A nanobody against the omega subunit of bacterial RNA polymerase

The surface this nanobody covers on the omega subunit of bacterial DNA-directed RNA polymerase has two parts: the loop at the start of the chain, and a neighboring helical face that mixes hydrophobic and polar side chains. All structures and outcomes here come from computation, so they are plausible predictions that no experiment has checked.

The target sequence is: MAMELKKLDYPELETLYKKTGGKYRLTVLLQRRVNELVRGAPKLIAGEQSKDFIGIALEELKQGKISLAEDNQTVVKS

The starting nanobody is: EVQLVESGGGVVQPGGSLRLSCVASRIDDDSIFMAWYRQTPGNQRDWLATIFLNGFAIYADSVKGRFTVSRDNAKNTVYLQMNSLRPEDTALYYCRDLLLDYWGQGTLVTVSS

Predicted structure:
Amino acid sequence: MAMELKKLDYPELETLYKKTGGKYRLTVLLQRRVNELVRGAPKLIAGEQSKDFIGIALEELKQGKISLAEDNQTVVKS
Amino acid sequence: EVQLVESGGGVVQPGGSLRLSCVASRIDDDSIFMAWYRQTPGNQRDWLATIFLNGFAIYADSVKGRFTVSRDNAKNTVYLQMNSLRPEDTALYYCRDLLLDYWGQGTLVTVSS
């Protein structure tokens, strides 16, 4: 169970910050989504994925499948 | 360029405790995910724990209950508290910025009687 993520560069990271509204909102989104995945929630991305839940949540975010609601707590799926 | 520096390694007897630190020595934004790994000679680096910017943490089964990761964002520092240490915990311990893939140079922990 190695934790291996695809490396990001700074522009990619900044894109995620803009997409979510900042690093703190990004953090909460990913933490809550990782918890959902750990508890057995279905993945929202197609294809075979590793068991690395952080990587899955990141890809879901990159594909626009998840976002954080205005309450700063709720994972929104689209 | 971000540099990560681990410290706090040393020699400890079985059953002992040790706290490792990982400090970012250059100014940077807080890393969203910081992780601890360890490595013995001739083996891959083993993931131990990841801590999120907000303090949420996940652990490998092998260290769950014995190791605790924490962070002090004001000091750009992540800690690994290691309790109930065993000889098999002897390794070089690394911290890593998981998204940007920066590694420290490691701090050596030796658990021996």
């Amino acid at each position: 169970m190695a934790m291996e993520l695809k490396k990001l560069d700074y522009p990619e990271l900044e894109t995620l910050y803009k997409k979510t509204g900042g690093k703190y909102r990004l953090t909460v989104l990913l933490q809550r989504r990782v918890n959902e995945l750990v508890r057995g929630a279905p993945k929202l991305i197609a294809g075979e994925q590793s068991k690395d839940f952080i990587g899955i949540a990141l890809e879901e975010l990159k594909q626009g499948k998840i976002s954080l609601a205005e309450d700063n707590q709720t994972v929104v799926k689209s | 360029e971000v540099q990560l520096v681990e410290s706090g390694g040393g020699v400890v007897q079985p059953g002992g405790s040790l706290r490792l630190s990982c400090v970012a020595s250059r100014i940077d934004d807080d890393s969203i995910f910081m992780a601890w790994y360890r490595q013995t000679p001739g083996n891959q680096r083993d993931w131990l724990a990841t801590i999120f910017l907000n303090g949420f943490a996940i652990y490998a089964d092998s260290v769950k209950g014995r190791f605790t990761v924490s962070r002090d964002n004001a000091k750009n520092t992540v800690y690994l508290q290691m309790n109930s240490l065993r000889p098999e915990d002897t390794a070089l311990y690394y911290c890593r910025d998981l998204l940007l893939d920066y590694w420290g140079q490691g701090t050596l922990v030796t658990v021996s009687s």

Residues are numbered sequentially along each chain, without an antibody numbering scheme. At the outset, the binder's CDR1 and CDR2 lie against the target's helices, CDR3 follows the target's loop as far as Y10 and L13, and the framework meets target M3. Each step mutates the running best and is compared with it.

The first step combines D30→N in CDR1 with D101→G in CDR3. D30 only grazes target K23 and Y24, while D101 rests against target K7. The result is a better predicted binder and becomes the running best. N30 makes a backbone hydrogen bond to target K23, and G101 keeps little contact with K7. The new bond may outweigh the lost packing, though the two mutations cannot be judged separately.

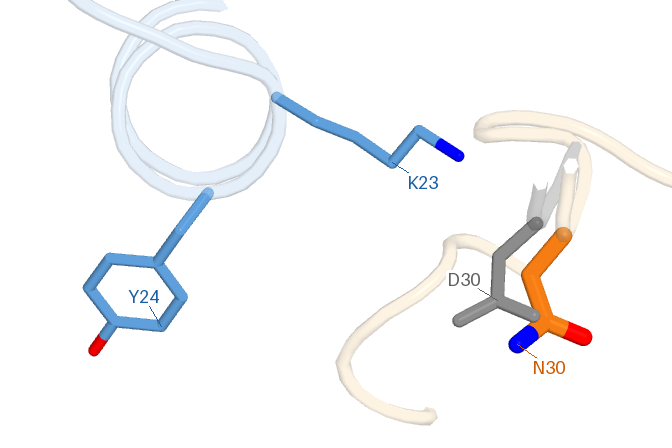
D30→N beside target K23 and Y24, with the old side chain in gray, the new one in orange and the target's residues in blue. In every panel, a dashed line is a polar contact in that particular model; only those that persist from model to model count as bonds in the text.

Next come I58→L in CDR2 and L98→T in CDR3. I58 brushes target M3 and I54, and L98 sits against target M3 and L5. This pair gives a poorer predicted binder. L58 reaches target V34, but T98 keeps only a light touch on L5. A short, polar threonine probably covers these hydrophobic loop residues less well than leucine does.

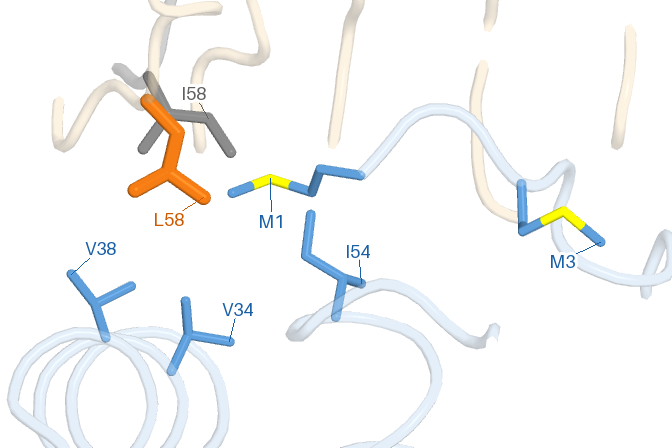
I58→L with target M1, M3, V34, V38 and I54.

L98→T is then paired with D28→I in CDR1, where the aspartate skims target Y10. Again the design is a poorer predicted binder. I28 settles against Y10, while T98 has no lasting contact with the target. As before, a hydrophobic contact gained elsewhere seems not to repay the loss at M3 and L5.

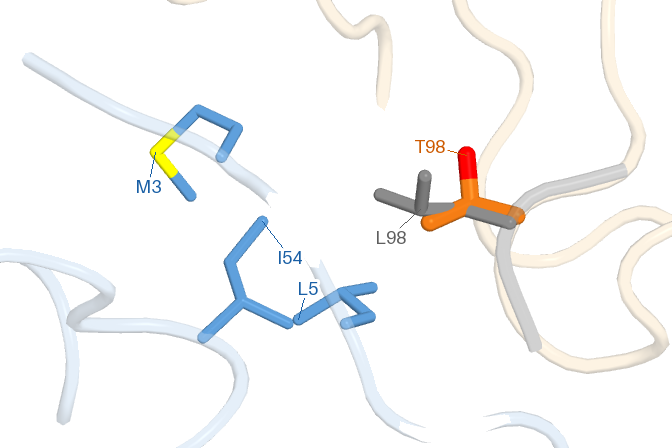
L98→T with target M3, L5 and I54.

The following step joins L98→T to A57→T, at a CDR2 position that stays clear of the target. It yields a much poorer predicted binder. T57 also stays clear, T98 holds target L5 but not M3, and the binder's framework W47 loses target M1. A weaker grip on the loop may contribute, but the contacts do not explain so large a drop.

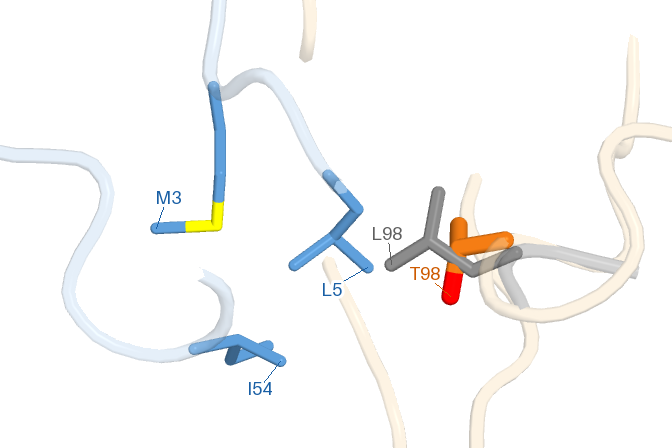
L98→T shown against target M3, L5 and I54.

Now I58→Y is tried with G101→S. Both old residues make only glancing contacts, I58 with target M3 and I54, and G101 with target K7. The design is a poorer predicted binder. Y58 lies against target M1 and V34, S101 meets K7, and the binder's F52 gains target T27. Contact increases, so the cause is unclear; one possibility is that glycine allows a CDR3 backbone shape that other residues do not.

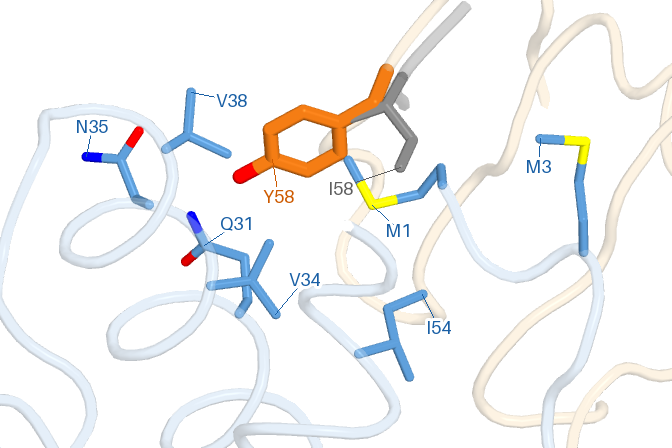
I58→Y among target M1, M3, V34, V38 and I54.

S31→F changes a CDR1 residue that does not engage the target, and the accompanying L98→E replaces the leucine on target M3 and L5. Together they make a much poorer predicted binder. F31 finds no partner, and E98 merely brushes target K7. The binder's N30 and I32 both let go of target K23, and its W47 leaves target M1. A carboxylate is likely a bad match for that hydrophobic spot, and the bulky ring may disturb CDR1.

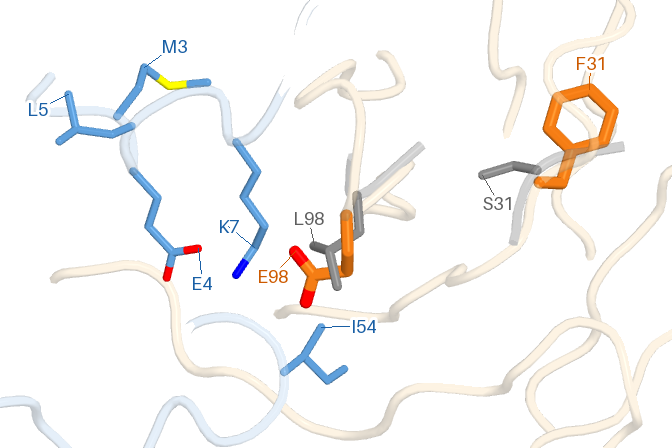
L98→E and S31→F, with target M3, E4, L5, K7 and I54.

D28→I returns alongside N54→I in CDR2. D28 lightly touches target Y10, and N54 leans on target T27. What emerges is a much poorer predicted binder. I28 hardly reaches Y10 this time, and the new isoleucine in CDR2 lies against target Q31 instead of T27. Those target side chains are both polar, so they may be better served by an amide that can form hydrogen bonds.

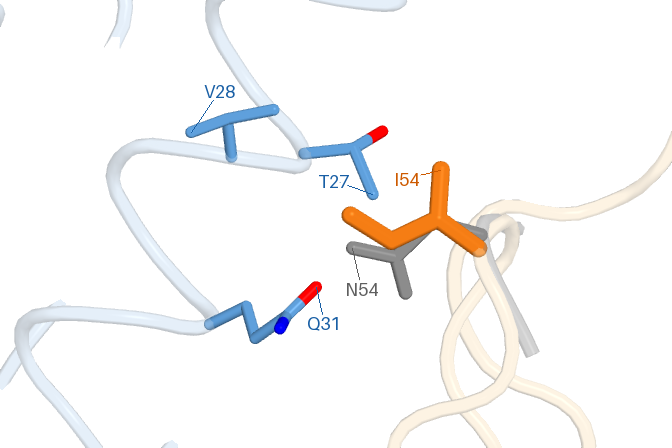
N54→I with target T27, V28 and Q31.

The next step puts two aromatics into CDR3, L100→W and G101→Y. L100 nestles against target Y10 and L13, and G101 just reaches target K7. This is a much poorer predicted binder. W100 contacts target D9 and Y10 but gives up L13, while Y101 lies along K7. The binder's F33 and I58 gain target L5 and M3, respectively. The rings are perhaps too bulky to sit where leucine and glycine do.

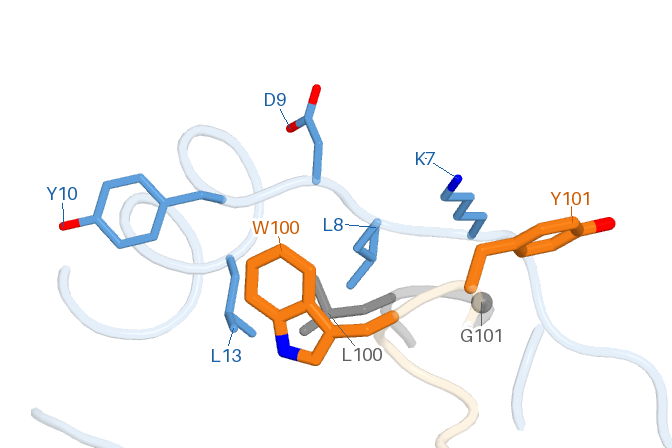
L100→W and G101→Y with target K7, L8, D9, Y10 and L13.

In CDR1, S31→P is combined with F33→V. S31 has no regular partner, whereas F33 presses on target L30 and I54. The design is a better predicted binder, and both mutations enter the running best. P31 stays off the target and V33 only grazes I54, but hydrogen bonds appear elsewhere: binder N54 to target Q31, binder R96 to the backbone of target E4, and the backbone of binder L99 to that of target K7. Meanwhile the binder's I32 loses target Y17, its W47 loses M1, and its L98 loses L5. The smaller valine may let the interface settle differently, and proline may steady CDR1.

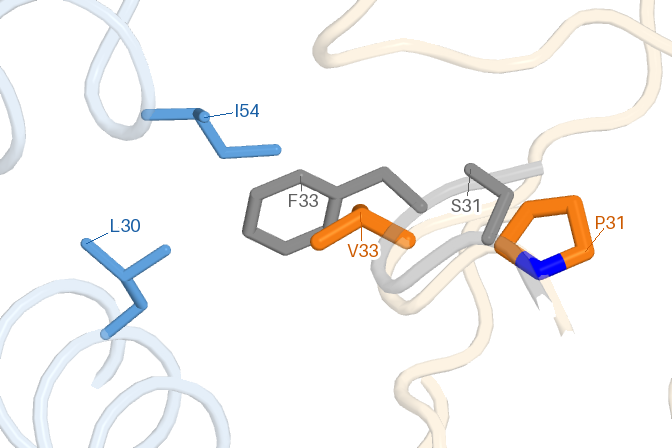
F33→V and S31→P, with target L30 and I54.

R26→A in CDR1 comes next, with L53→T in CDR2. R26 skims target Y10, L13 and Y17, and L53 fits against target K23, Y24 and T27. The outcome is a much poorer predicted binder. A26 is out of reach, and T53 retains only a faint contact with T27. The binder's I32 gains target Y17 and T27, and its L99 moves to target L30, losing the backbone bond to K7 and the packing against L8. Shortening these side chains probably removes support that the rearrangement cannot replace.

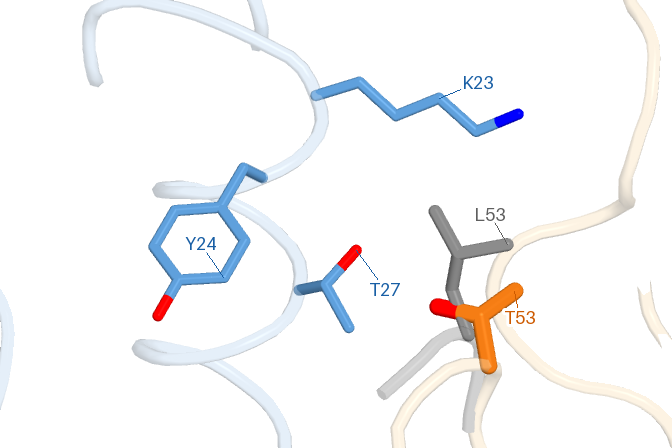
L53→T with target K23, Y24 and T27.

I58→L and L98→T are now tried together again. In the current running best, I58 brushes target V34, and L98 only grazes target K7 and I54. This time the pair produces a better predicted binder and is carried forward. L58 lightly touches target V34 and V38, and T98 keeps the leucine's faint contacts. The gains center on target E4, which takes a hydrogen bond from the binder's framework Y37 and both packing and a salt bridge from its R96. Since the earlier attempt differs only in lacking P31 and V33, context matters here. Probably the leucine became dispensable once it no longer covered target M3 and L5.

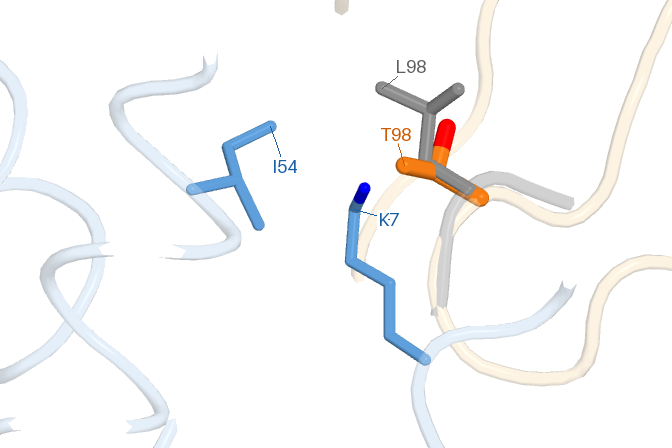
L98→T with target K7 and I54.

The next mutations are F52→I in CDR2 and R96→S in CDR3. F52 spans target L30, Q31, V34 and I54, while R96 holds target E4 by side chain and backbone. A poorer predicted binder results. I52 keeps only Q31 and I54, and S96 no longer reaches the target. The hydrogen bonds from the binder's Y37 and N54 vanish, as does the contact of its L53 with target Y24. Some added packing by binder I32, V33 and N54 apparently cannot replace a broad ring and a charge pair.

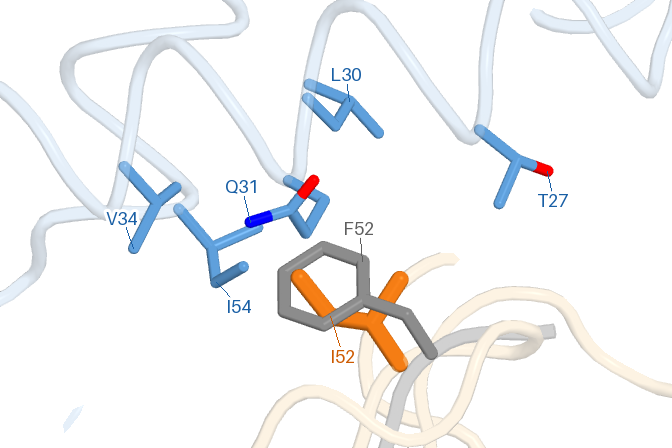
F52→I with target T27, L30, Q31, V34 and I54.

V33→G is then paired with L100→Y. V33 just touches target I54, and L100 lies against target D9, Y10 and L13. The combination is a much poorer predicted binder. G33 makes no contact, while Y100 keeps the leucine's partners. The binder's I32 and T98 gain some packing, but its L99 loses the backbone bond to target K7, and its R96 comes close to that lysine's like charge. Glycine may loosen CDR1, or the ring may push CDR3 out of alignment.

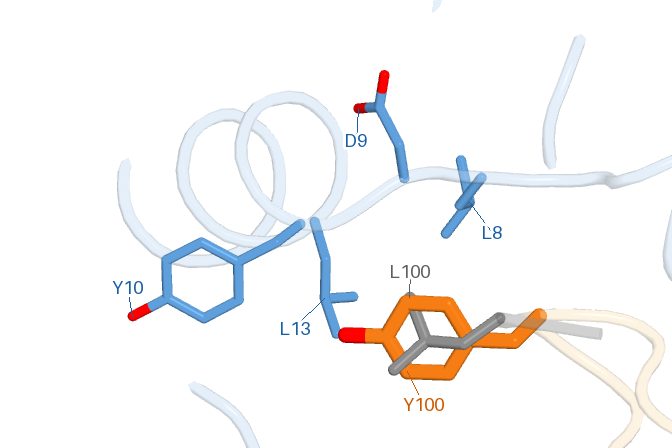
L100→Y with target L8, D9, Y10 and L13.

Another CDR3 pair follows, L100→K and G101→S. The leucine sits on target D9, Y10 and L13, and the glycine now skims target K6. This one is a poorer predicted binder. K100 only brushes target K7, L8, Y10 and L13, and S101 meets K7. The binder's Y37 and R96 lose their hydrogen bonds to target E4, and its L53 loses target Y24. As with the aromatics, the likely lesson is that this patch prefers a compact hydrophobic side chain, although leucine is never replaced on its own.

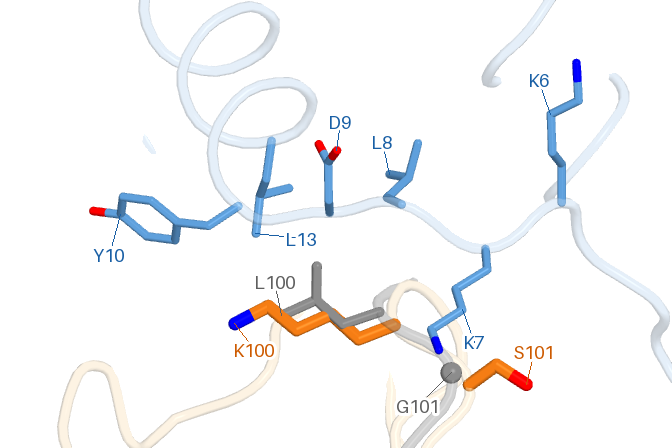
L100→K and G101→S with target K6, K7, L8, D9, Y10 and L13.

D29→T in CDR1 is tried with L99→R in CDR3. D29 forms a salt bridge with target K23, and L99 rests on target L8 while pairing its backbone with K7 and L8. The design comes out a much poorer predicted binder. Both new residues make only light contacts, and the nanobody moves on the target. The binder's Y37 and R96 lose their hydrogen bonds to target E4, as its V33 and Y37 turn to target L5 and its W47 to M3. Removing anchors on both helix and loop plausibly explains the movement.

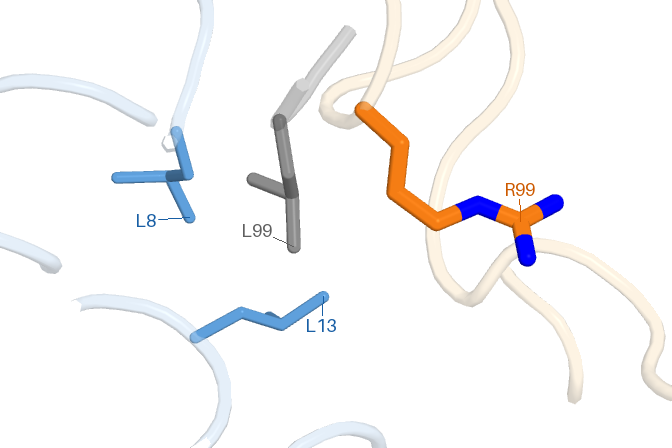
L99→R with target L8 and L13, the old binder superimposed on the new pose.

I32→F in CDR1 is combined with F56→S in CDR2. I32 lies against target K23 and L26, and F56 covers target Q31 and N35. These give a much poorer predicted binder. F32 extends its reach to target L13 and Y17, but S56 keeps only Q31. The binder's N30 and L53 lose target K23, and its F52 loses target I54. The larger ring may wedge neighboring residues away, while serine leaves part of the helix uncovered.

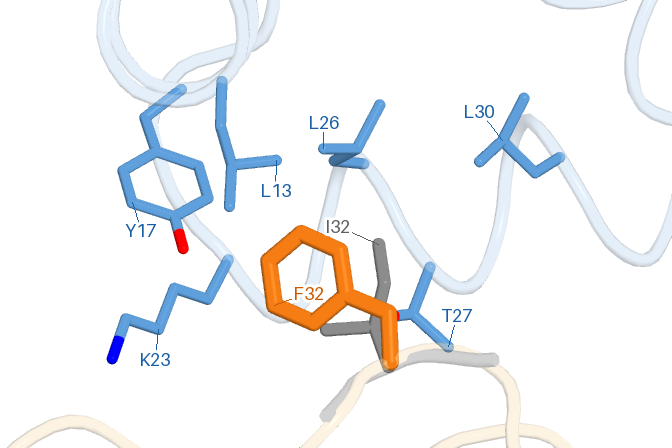
I32→F with target L13, Y17, K23, L26, T27 and L30.

The best design overall carries D30→N, S31→P, F33→V, I58→L, L98→T and D101→G. It is a much better predicted binder than the starting nanobody, and its interface is modelled with confidence.

Its sequence is: EVQLVESGGGVVQPGGSLRLSCVASRIDDNPIVMAWYRQTPGNQRDWLATIFLNGFALYADSVKGRFTVSRDNAKNTVYLQMNSLRPEDTALYYCRDTLLGYWGQGTLVTVSS

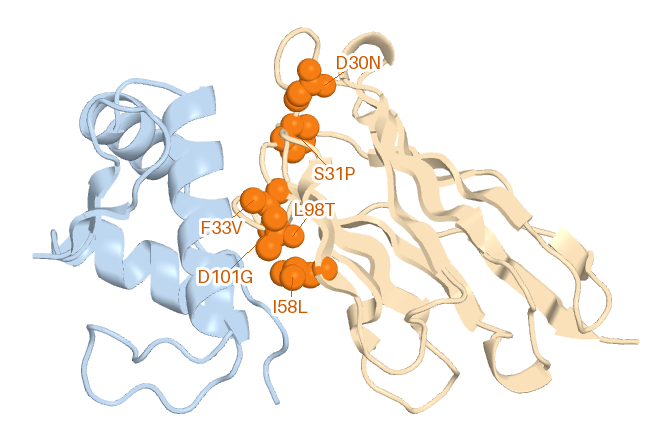
The final complex, with the target in pale blue, the binder in pale orange and the side chains that differ from the start as orange spheres.

The predictions favor a binder that holds the target's loop and helical face together, though mutations always come in pairs, so each preference is an inference. On the loop, target E4 takes an arginine at binder position 96 and a tyrosine hydroxyl at 37. Leucine at 99 covers target L8 and pairs its backbone with K7 and L8, and leucine at 100 suits target D9, Y10 and L13.

On the helices, target K23 takes an aspartate at binder position 29, a backbone hydrogen bond involving N30, and aliphatic packing from I32 and L53. Aromatic rings at binder positions 52 and 56 cover the stretch from target L30 to N35, with an asparagine at 54 bonding to target Q31. The favored binder also has proline at 31, valine at 33 and glycine at 101.

The predictions disfavor aromatics at binder positions 32 and 100, charges at 98, 99 and 100, and shrinking the side chains at 52, 53, 56 and 96. Threonine at 98 is favored only in the design where leucine has already left target M3 and L5. Throughout, extra packing counts for less than keeping the anchors on both parts of the site.